Designing a helical minibinder against FlgB

The chemical problem at this site is that greasy and charged side chains share the same helical surface. A binder has to cover leucines and methionines while accommodating the glutamates, lysines and arginines beside them. The target is FlgB, a rod protein of the bacterial flagellar basal body, and the binder is a 63-residue, three-helix miniprotein. All structures and binding outcomes here are computed, not measured.

Target sequence: MSLFYGNGVALTEKTLDLLWGRQNLTVNNIANVDTPNYKSKYLTFENELLHRISTAEQGGRKKVAIGNAIQSQRARIHSTKNESSRLDGNNVDMDQEQVELVKTTYAYQYMVNSVNNDLRRLMAAAKSF

Starting binder: MDVDSIYALTRMVGLAYALGKLSDEESAILFEILLEELEEFPDDPRADDVRALTEEHLSIVRS

Folding the sequences together gives this model.
Amino acid sequence: MSLFYGNGVALTEKTLDLLWGRQNLTVNNIANVDTPNYKSKYLTFENELLHRISTAEQGGRKKVAIGNAIQSQRARIHSTKNESSRLDGNNVDMDQEQVELVKTTYAYQYMVNSVNNDLRRLMAAAKSF
Amino acid sequence: MDVDSIYALTRMVGLAYALGKLSDEESAILFEILLEELEEFPDDPRADDVRALTEEHLSIVRS
Repeated sequence: MSLFYGNGVALTEKTLDLLWGRQNLTVNNIANVDTPNYKSKYLTFENELLHRISTAEQGGRKKVAIGNAIQSQRARIHSTKNESSRLDGNNVDMDQEQVELVKTTYAYQYMVNSVNNDLRRLMAAAKSF
Repeated sequence: MDVDSIYALTRMVGLAYALGKLSDEESAILFEILLEELEEFPDDPRADDVRALTEEHLSIVRS
């Protein structure tokens, strides 16, 4: 960890690492579409990270506490429990995995490029549903 | 928290909302908190840009 990073840089780097991990899980699910008994996996982090930052902000030494919350955040990897009609026990849903791959790849690119216009459009689309 | 951190959080909250990981209400609460944090930096011209972005995101969530 760089001694000269502020919390904004650290948050961006942590988020990129976690999005990268999510992308890799999605790729692994797709690669295992024909693996008997494989259960697809997914990665969560956003709600936990934002909650930990909010809690840290309420205490004293806000900058240090927020920095610790960011640095300590880990990926939470879950196996799906979805029922499968497949005889091999595999529950990978290829259409769903492709959607997740596109979403995660776009999120990664957004965070790298800092292009706020694309985010505004995504938020407006999400609200319209 | 500094202005760069608030900017990063505003983007992360917006992204989490767009990805369906946060509800309208959760997102609105977080954006309002971030707007309050920006009041700590009245002399930083970057804070004006971040405030405008955060208010735009809050408007979308509340529409």

Every swap is in the binder, and each mutant is built on and compared with the baseline, meaning the best design so far.

1. M12I and E37D. Met12, in helix 1, lies against the target's Leu11, Phe45, Glu46, Leu49 and Leu50, while Glu37, in helix 2, rests on the like-charged target Glu57. This mutant is predicted to outperform the starting binder and becomes the baseline. Ile12 meets target Leu11 and Thr15, Asp37 stays near Glu57 without pressing on it, and binder Ile60 picks up target Arg120. A more compact hydrophobe or a shorter acid could each help, but the pair hides which matters.

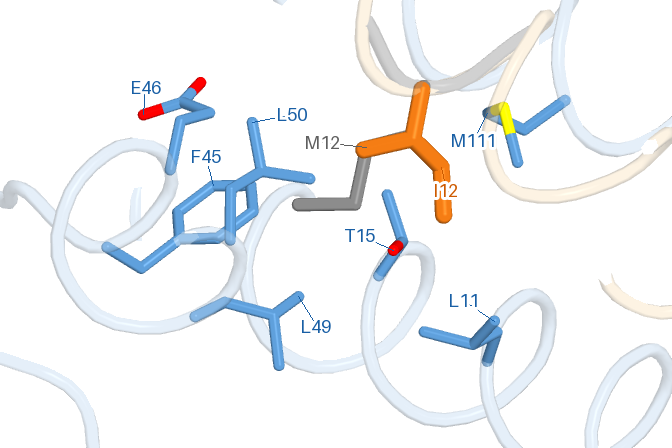
M12I among target Leu11, Thr15, Phe45, Glu46, Leu49 and Leu50, with the old side chain gray, the new one orange and the target's residues blue. Dashes in these pictures mark polar contacts in a single prediction; the discussion ignores those that don't recur across predictions.

2. A18T and L53M. Ala18, in helix 1, nestles against target Leu122 and Met123, and Leu53, in helix 3, touches target Asn116. The computed verdict is strongly detrimental. The model cannot place the mutant reliably, so there are no new contacts to read. Branched threonine may crowd a spot suited to alanine, though the methionine could also be responsible.

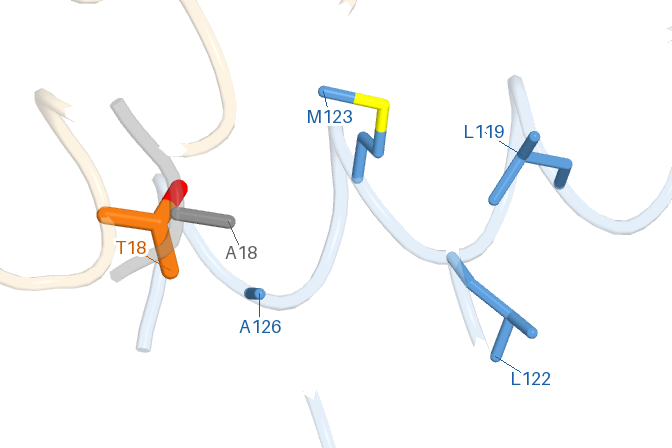
A18T beside target Leu119, Leu122, Met123 and Ala126.

3. L53V. This time the binder's Leu53, the neighbor of target Asn116, changes alone. The mutant is expected to bind much worse, and no dependable binding arrangement emerges. Valine is shorter than leucine and less comfortable in a helix, so it may support this part of the binder poorly. The contact with Asn116 hardly explains so large a drop.

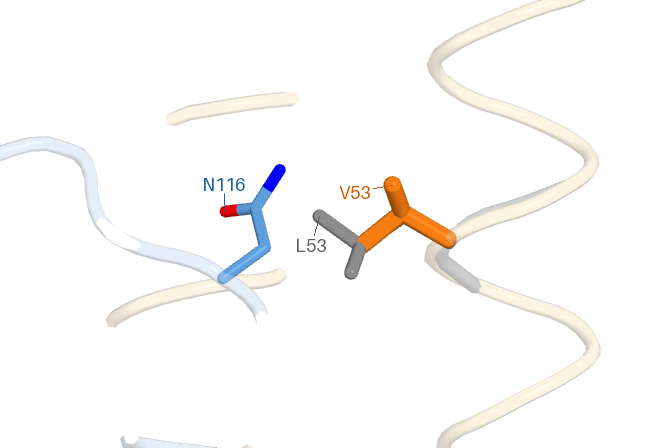
L53V near target Asn116, with the mutant laid onto the earlier design's pose.

4. L9S and D24E. Leu9, in helix 1, sits against target Leu11 and Ile53, and Asp24, in helix 2, forms a salt bridge with target Lys127. With both swaps introduced, predicted affinity falls sharply, and the binder's position becomes uncertain. Glutamate keeps the charge, whereas serine gives up a greasy contact. That makes L9S my main suspect, although neither swap is tested alone.

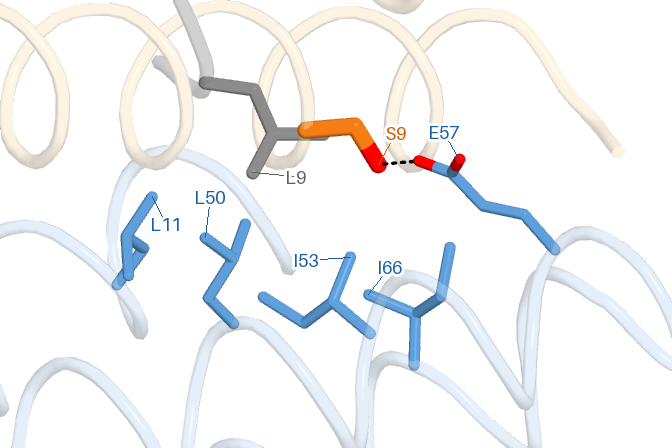
L9S with target Leu11, Leu50, Ile53, Glu57 and Ile66.

5. M1W and A18G. Met1, at the binder's tip, touches target Glu57 and Ile66, and Ala18 faces target Leu122 and Met123. Modelled binding strength is lower than the baseline's, with no trustworthy pose to inspect. Glycine removes alanine's methyl group and tends to loosen a helix, while tryptophan adds considerable bulk. Either could account for the loss.

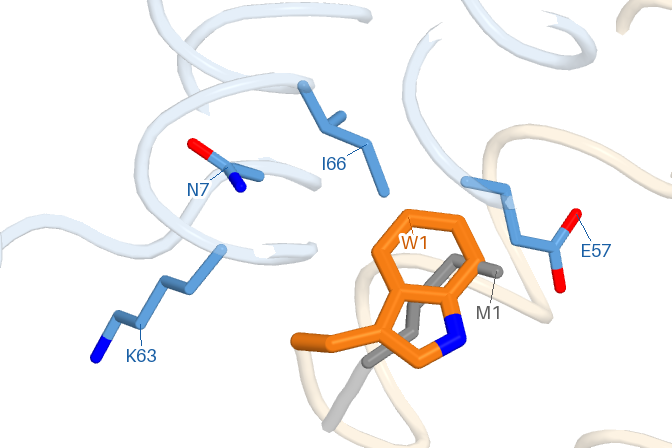
M1W near target Asn7, Glu57, Lys63 and Ile66.

6. G14K and I60F. Gly14, in helix 1, just grazes target Leu119 and Met123, while Ile60, in helix 3, leans on target Arg120 and Met123. These swaps make the binder far less sticky in the prediction, and its placement is unresolved. Both add volume around Met123, so crowding is plausible. Lysine would also bring a charge to a nonpolar patch.

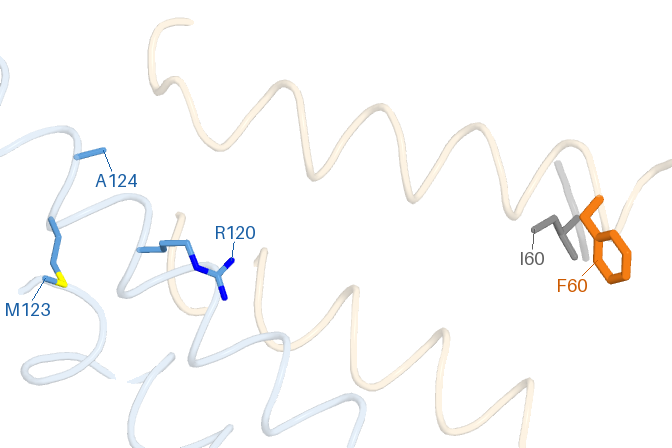
I60F beside target Arg120, Met123 and Ala124.

7. L30Y. In the baseline, Leu30 of helix 2 only brushes target Leu50. This mutant is predicted to outperform the baseline by a wide margin and takes its place. Tyr30 lies against Leu50 and hydrogen bonds to the backbone of target His51. Tyrosine probably suits the spot because its ring covers the leucine while its hydroxyl reaches a polar partner. As a lone swap, it earns the credit.

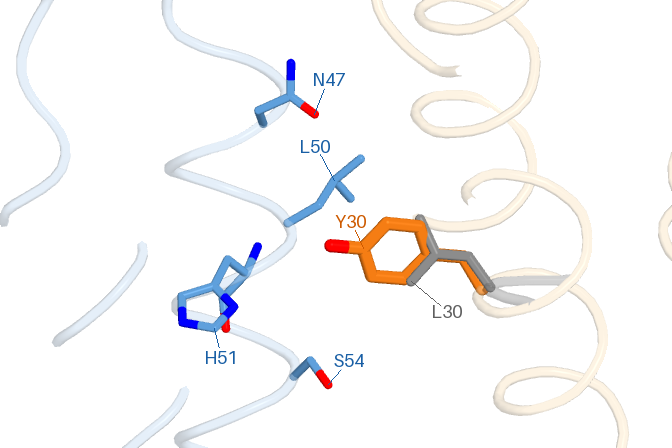
L30Y with target Asn47, Leu50, His51 and Ser54.

8. R11E. Arg11, in helix 1, lies along target Tyr110, Met111 and Ser114, hydrogen bonding to the backbone of the first two and to the side chains of Tyr110 and Ser114. The computed verdict is heavily detrimental, and the model finds no convincing complex. Arginine offers a long arm tipped with hydrogen bond donors. Glutamate is shorter and cannot donate to backbone carbonyls, so the network is probably lost.

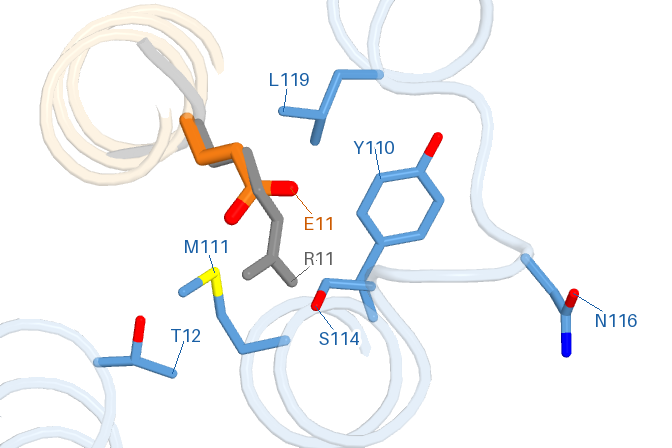
R11E near target Tyr110, Met111, Ser114 and Asn116.

9. A18N. The binder's Ala18, tucked against target Leu122 and Met123, now changes alone. The mutant is expected to bind worse. Asn18 finds no lasting partner, binder Tyr17 and Phe31 both lose target Met123, and binder Asp24 loses its salt bridge to target Lys127. A larger, polar group seems to dislodge this whole region. The threonine and glycine mutants also fit a preference for alanine, though each has a second swap.

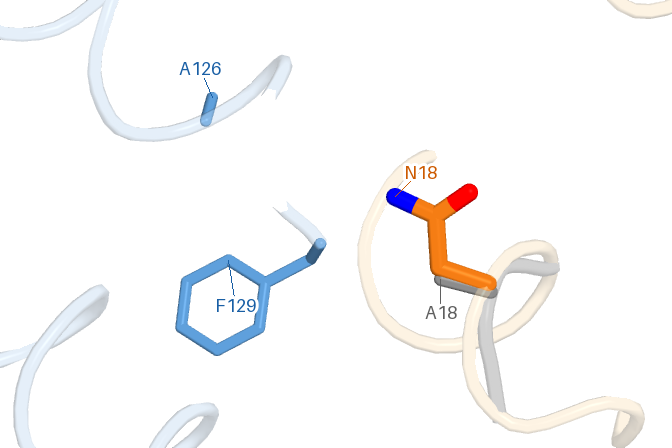
A18N with target Ala126 and Phe129, the old binder laid onto the new pose.

10. L22M and L53V. The binder's Leu22, in the loop after helix 1, touches target Leu50, and its Leu53 touches target Asn116. With these introduced, predicted affinity falls. Met22 keeps the Leu50 contact, but Val53 scarcely reaches Asn116. Binder His57 gains target Leu119, while binder Lys21 loses target Glu46. Valine is the likelier culprit, given its earlier result alone, though here the complex stays well defined.

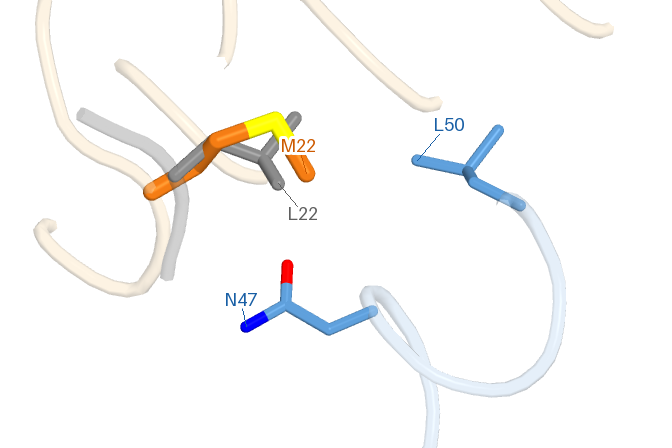
L22M beside target Asn47 and Leu50.

11. D4I. Asp4, early in helix 1, makes only glancing contact with target Gly8. Modelled binding strength comes out below the baseline's. Ile4 makes the same faint contact, and binder Arg11 no longer rests against target Met111. Aspartate often stabilizes the start of a helix, which might matter, but the local contacts do not explain the loss.

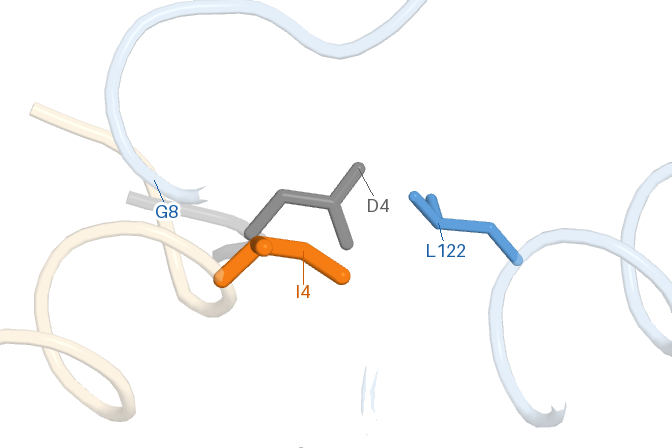
D4I with target Gly8 and Leu122.

12. R11W and I60Q. Arg11 holds the hydrogen bonds around target Tyr110, Met111 and Ser114, and Ile60 covers target Arg120 and Met123. The pair leaves the binder much less sticky in the model, with no reliable docking position. Tryptophan, like glutamate, is unlikely to reproduce arginine's bonding pattern. Glutamine also makes a greasy contact polar, so the blame cannot be divided.

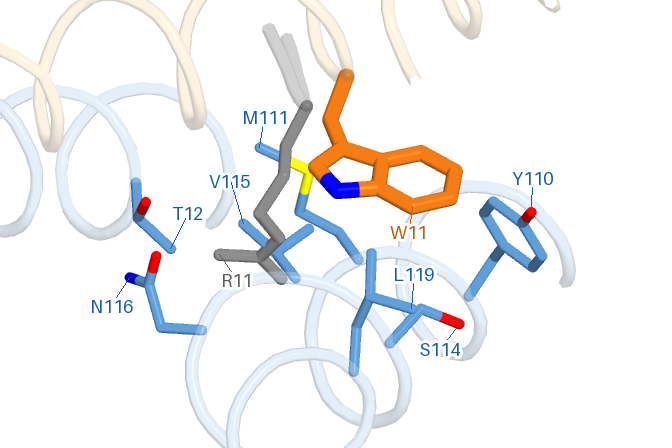
R11W near target Tyr110, Met111, Ser114, Val115 and Asn116.

13. H57L. The binder's His57, in helix 3, rests against target Met123. This mutant is predicted to roughly match the baseline and is not kept. Leu57 touches both Leu119 and Met123 on the target. Binder Arg11 gains target Leu119 but loses its bond to the Tyr110 backbone, binder Tyr17 gains target Ala126, and binder Ile60 loses target Arg120. The gains and losses appear to cancel.

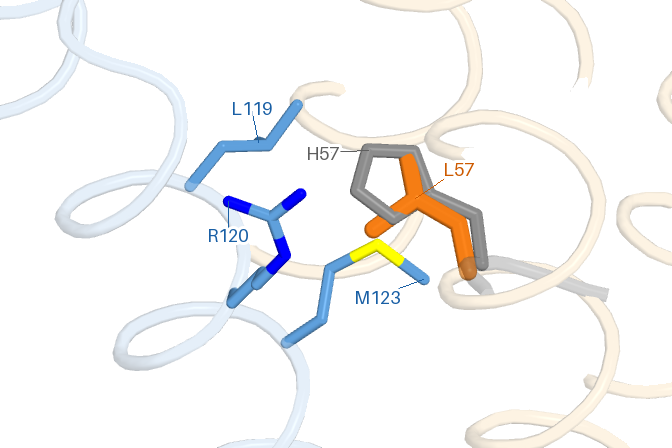
H57L with target Leu119, Arg120 and Met123.

14. I12L and V61N. Ile12 sits among target Leu11, Thr15 and Met111, and the backbone of Val61, in helix 3, hydrogen bonds to target Lys127. The computed verdict is detrimental. Leu12 turns to target Leu49 and Leu50, much as methionine did, and Asn61 has no steady partner. Also gone are the binder's Met1 contact with Glu57, its Arg11 bond to the Tyr110 side chain and its Asp24 bridge to Lys127. Isoleucine's shape may fit better, but V61N confounds the comparison.

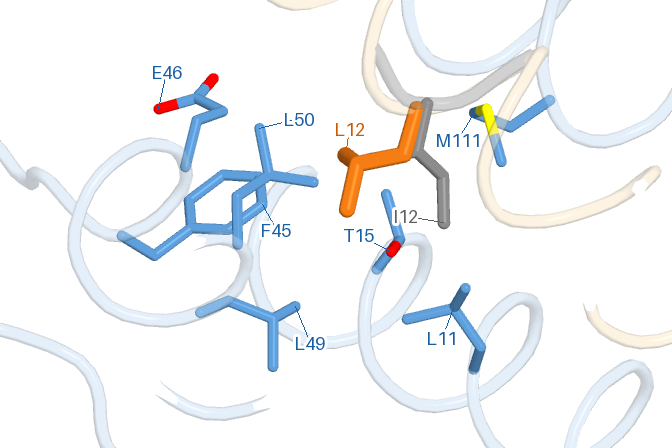
I12L among target Leu11, Thr15, Leu49, Leu50 and Met111.

15. A8M and F31P. Ala8, in helix 1, fits against target Gly8 and Leu11, and Phe31, in helix 2, touches target Met123. The mutant is expected to bind far worse, and the model cannot settle on a placement. Proline removes the aromatic ring and is likely to kink the helix. Methionine may also be too long for alanine's space.

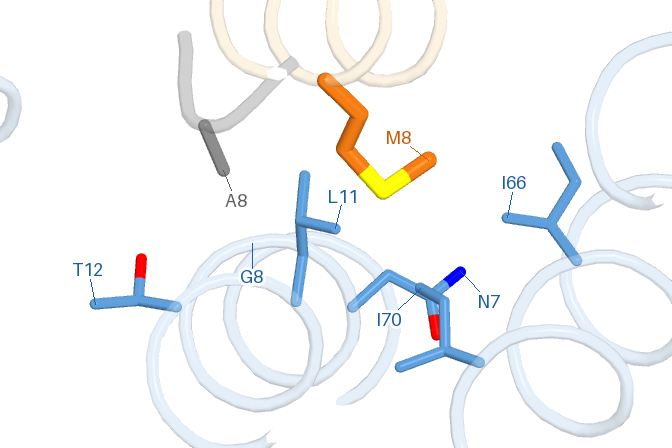
A8M near target Asn7, Gly8, Leu11 and Thr12.

16. S5L and L19N. Both lie in helix 1, where Ser5 hydrogen bonds to the backbone of target Gly8 and Leu19 touches target Lys103 and Ala107. With both introduced, predicted affinity rises, and this mutant becomes the baseline. Leu5 spreads across target Asn7, Gly8, Leu11 and Ile66, as binder Met1 and Ala8 give up their contacts in that patch. Asn19 stays against Lys103 and hydrogen bonds to its backbone. Binder Leu15 gains target Tyr106, and binder Lys21 now touches target Arg22 and forms a salt bridge with target Glu100. Better nonpolar coverage, the new polar bonds or both could explain the gain.

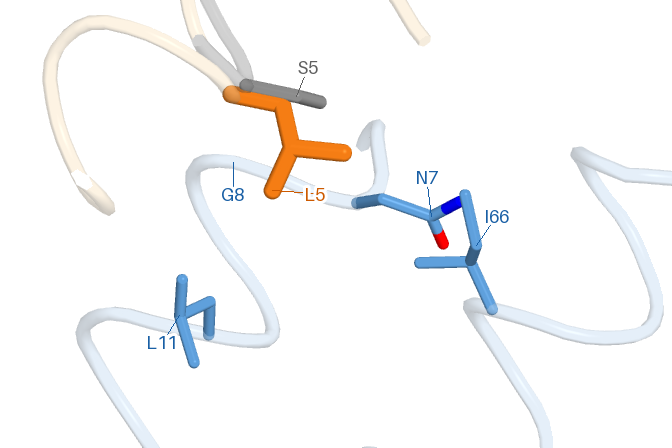
S5L with target Asn7, Gly8, Leu11 and Ile66.

17. R46F. The binder's Arg46, in helix 3, has no persistent contact with FlgB. Modelled binding strength is about level with the baseline's, and the swap is not kept. Phe46 finds no partner either, so even this big change in chemistry presumably lies too far from the interface to matter.

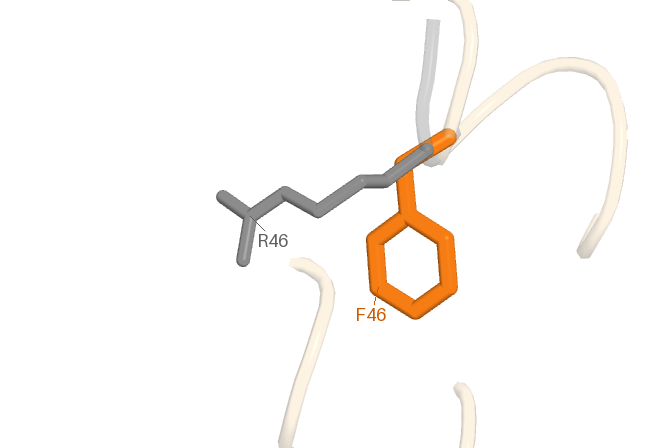
R46F, with no target residue close enough to be drawn.

18. A16N and Y17F. In helix 1, Ala16 touches target Glu46 and Tyr17 touches target Met123. The swaps make the binder far less sticky in the prediction. Both contacts survive, Phe17 adds target Lys127, and the backbone of binder Asn19 gains a hydrogen bond to target Lys103. However, binder Lys21 slips off target Arg22 and Glu46, and binder Leu22 leaves target Asn47. The bulkier Asn16 may disturb that loop, or tyrosine's hydroxyl may be missed, but the contacts do not fully explain so large a drop.

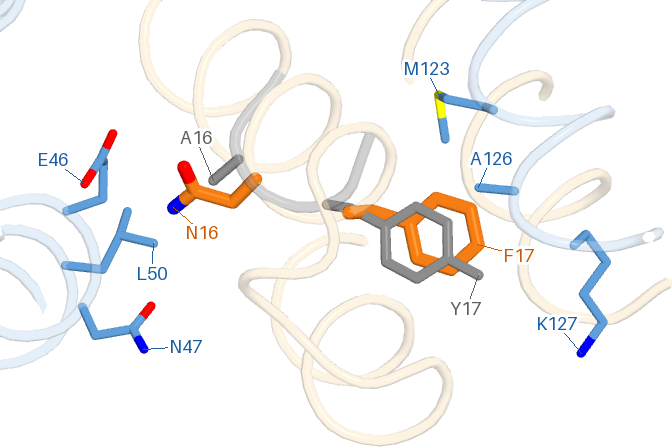
Y17F and A16N with target Glu46, Asn47, Leu50, Met123, Ala126 and Lys127.

The best design overall is mutant 16, which carries S5L, M12I, L19N, L30Y and E37D. It is predicted to bind far better than the starting binder, and its interface is modelled with confidence.

Final binder: MDVDLIYALTRIVGLAYANGKLSDEESAIYFEILLEDLEEFPDDPRADDVRALTEEHLSIVRS

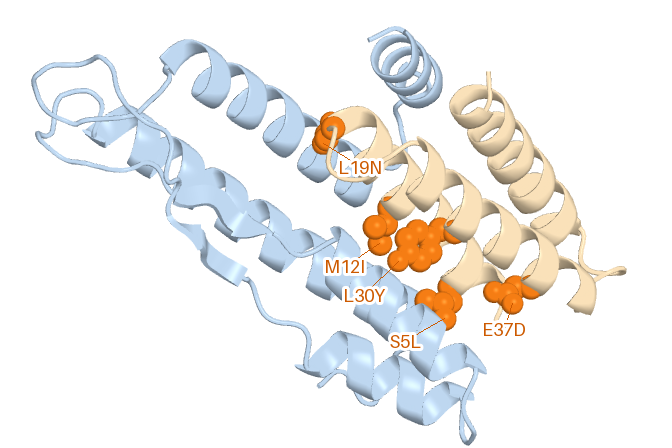
The whole final complex, with the target pale blue, the binder pale orange and the side chains that differ from the start as orange spheres.

So what does FlgB want? The predictions favor a mostly nonpolar face on helix 1, with binder Leu5, Leu9 and Ile12 around target Leu11, and binder Leu15 against target Tyr106, Ala107, Tyr110 and Met111. A second patch centers on target Met123, covered by binder Tyr17, Ala18, Phe31, His57 and Ile60. There, position 18 does best as alanine, while position 57 also accepts leucine.

They also favor polar groups that reach specific partners. The strongest cases are binder Arg11, bonded to target Tyr110 and Ser114, and binder Tyr30, which covers target Leu50 and bonds to the His51 backbone. Binder Asn19 at target Lys103, Lys21 at target Glu100 and Asp24 at target Lys127 belong to the best design too, though no mutant isolates their value.

The predictions argue against replacing binder Arg11, shortening Leu53 to valine, trading Asp4 for isoleucine or putting asparagine at position 18. On the weaker evidence of paired swaps, avoid extra bulk at binder positions 8, 14 and 16, polar side chains at 9 and 60, and proline in helix 2.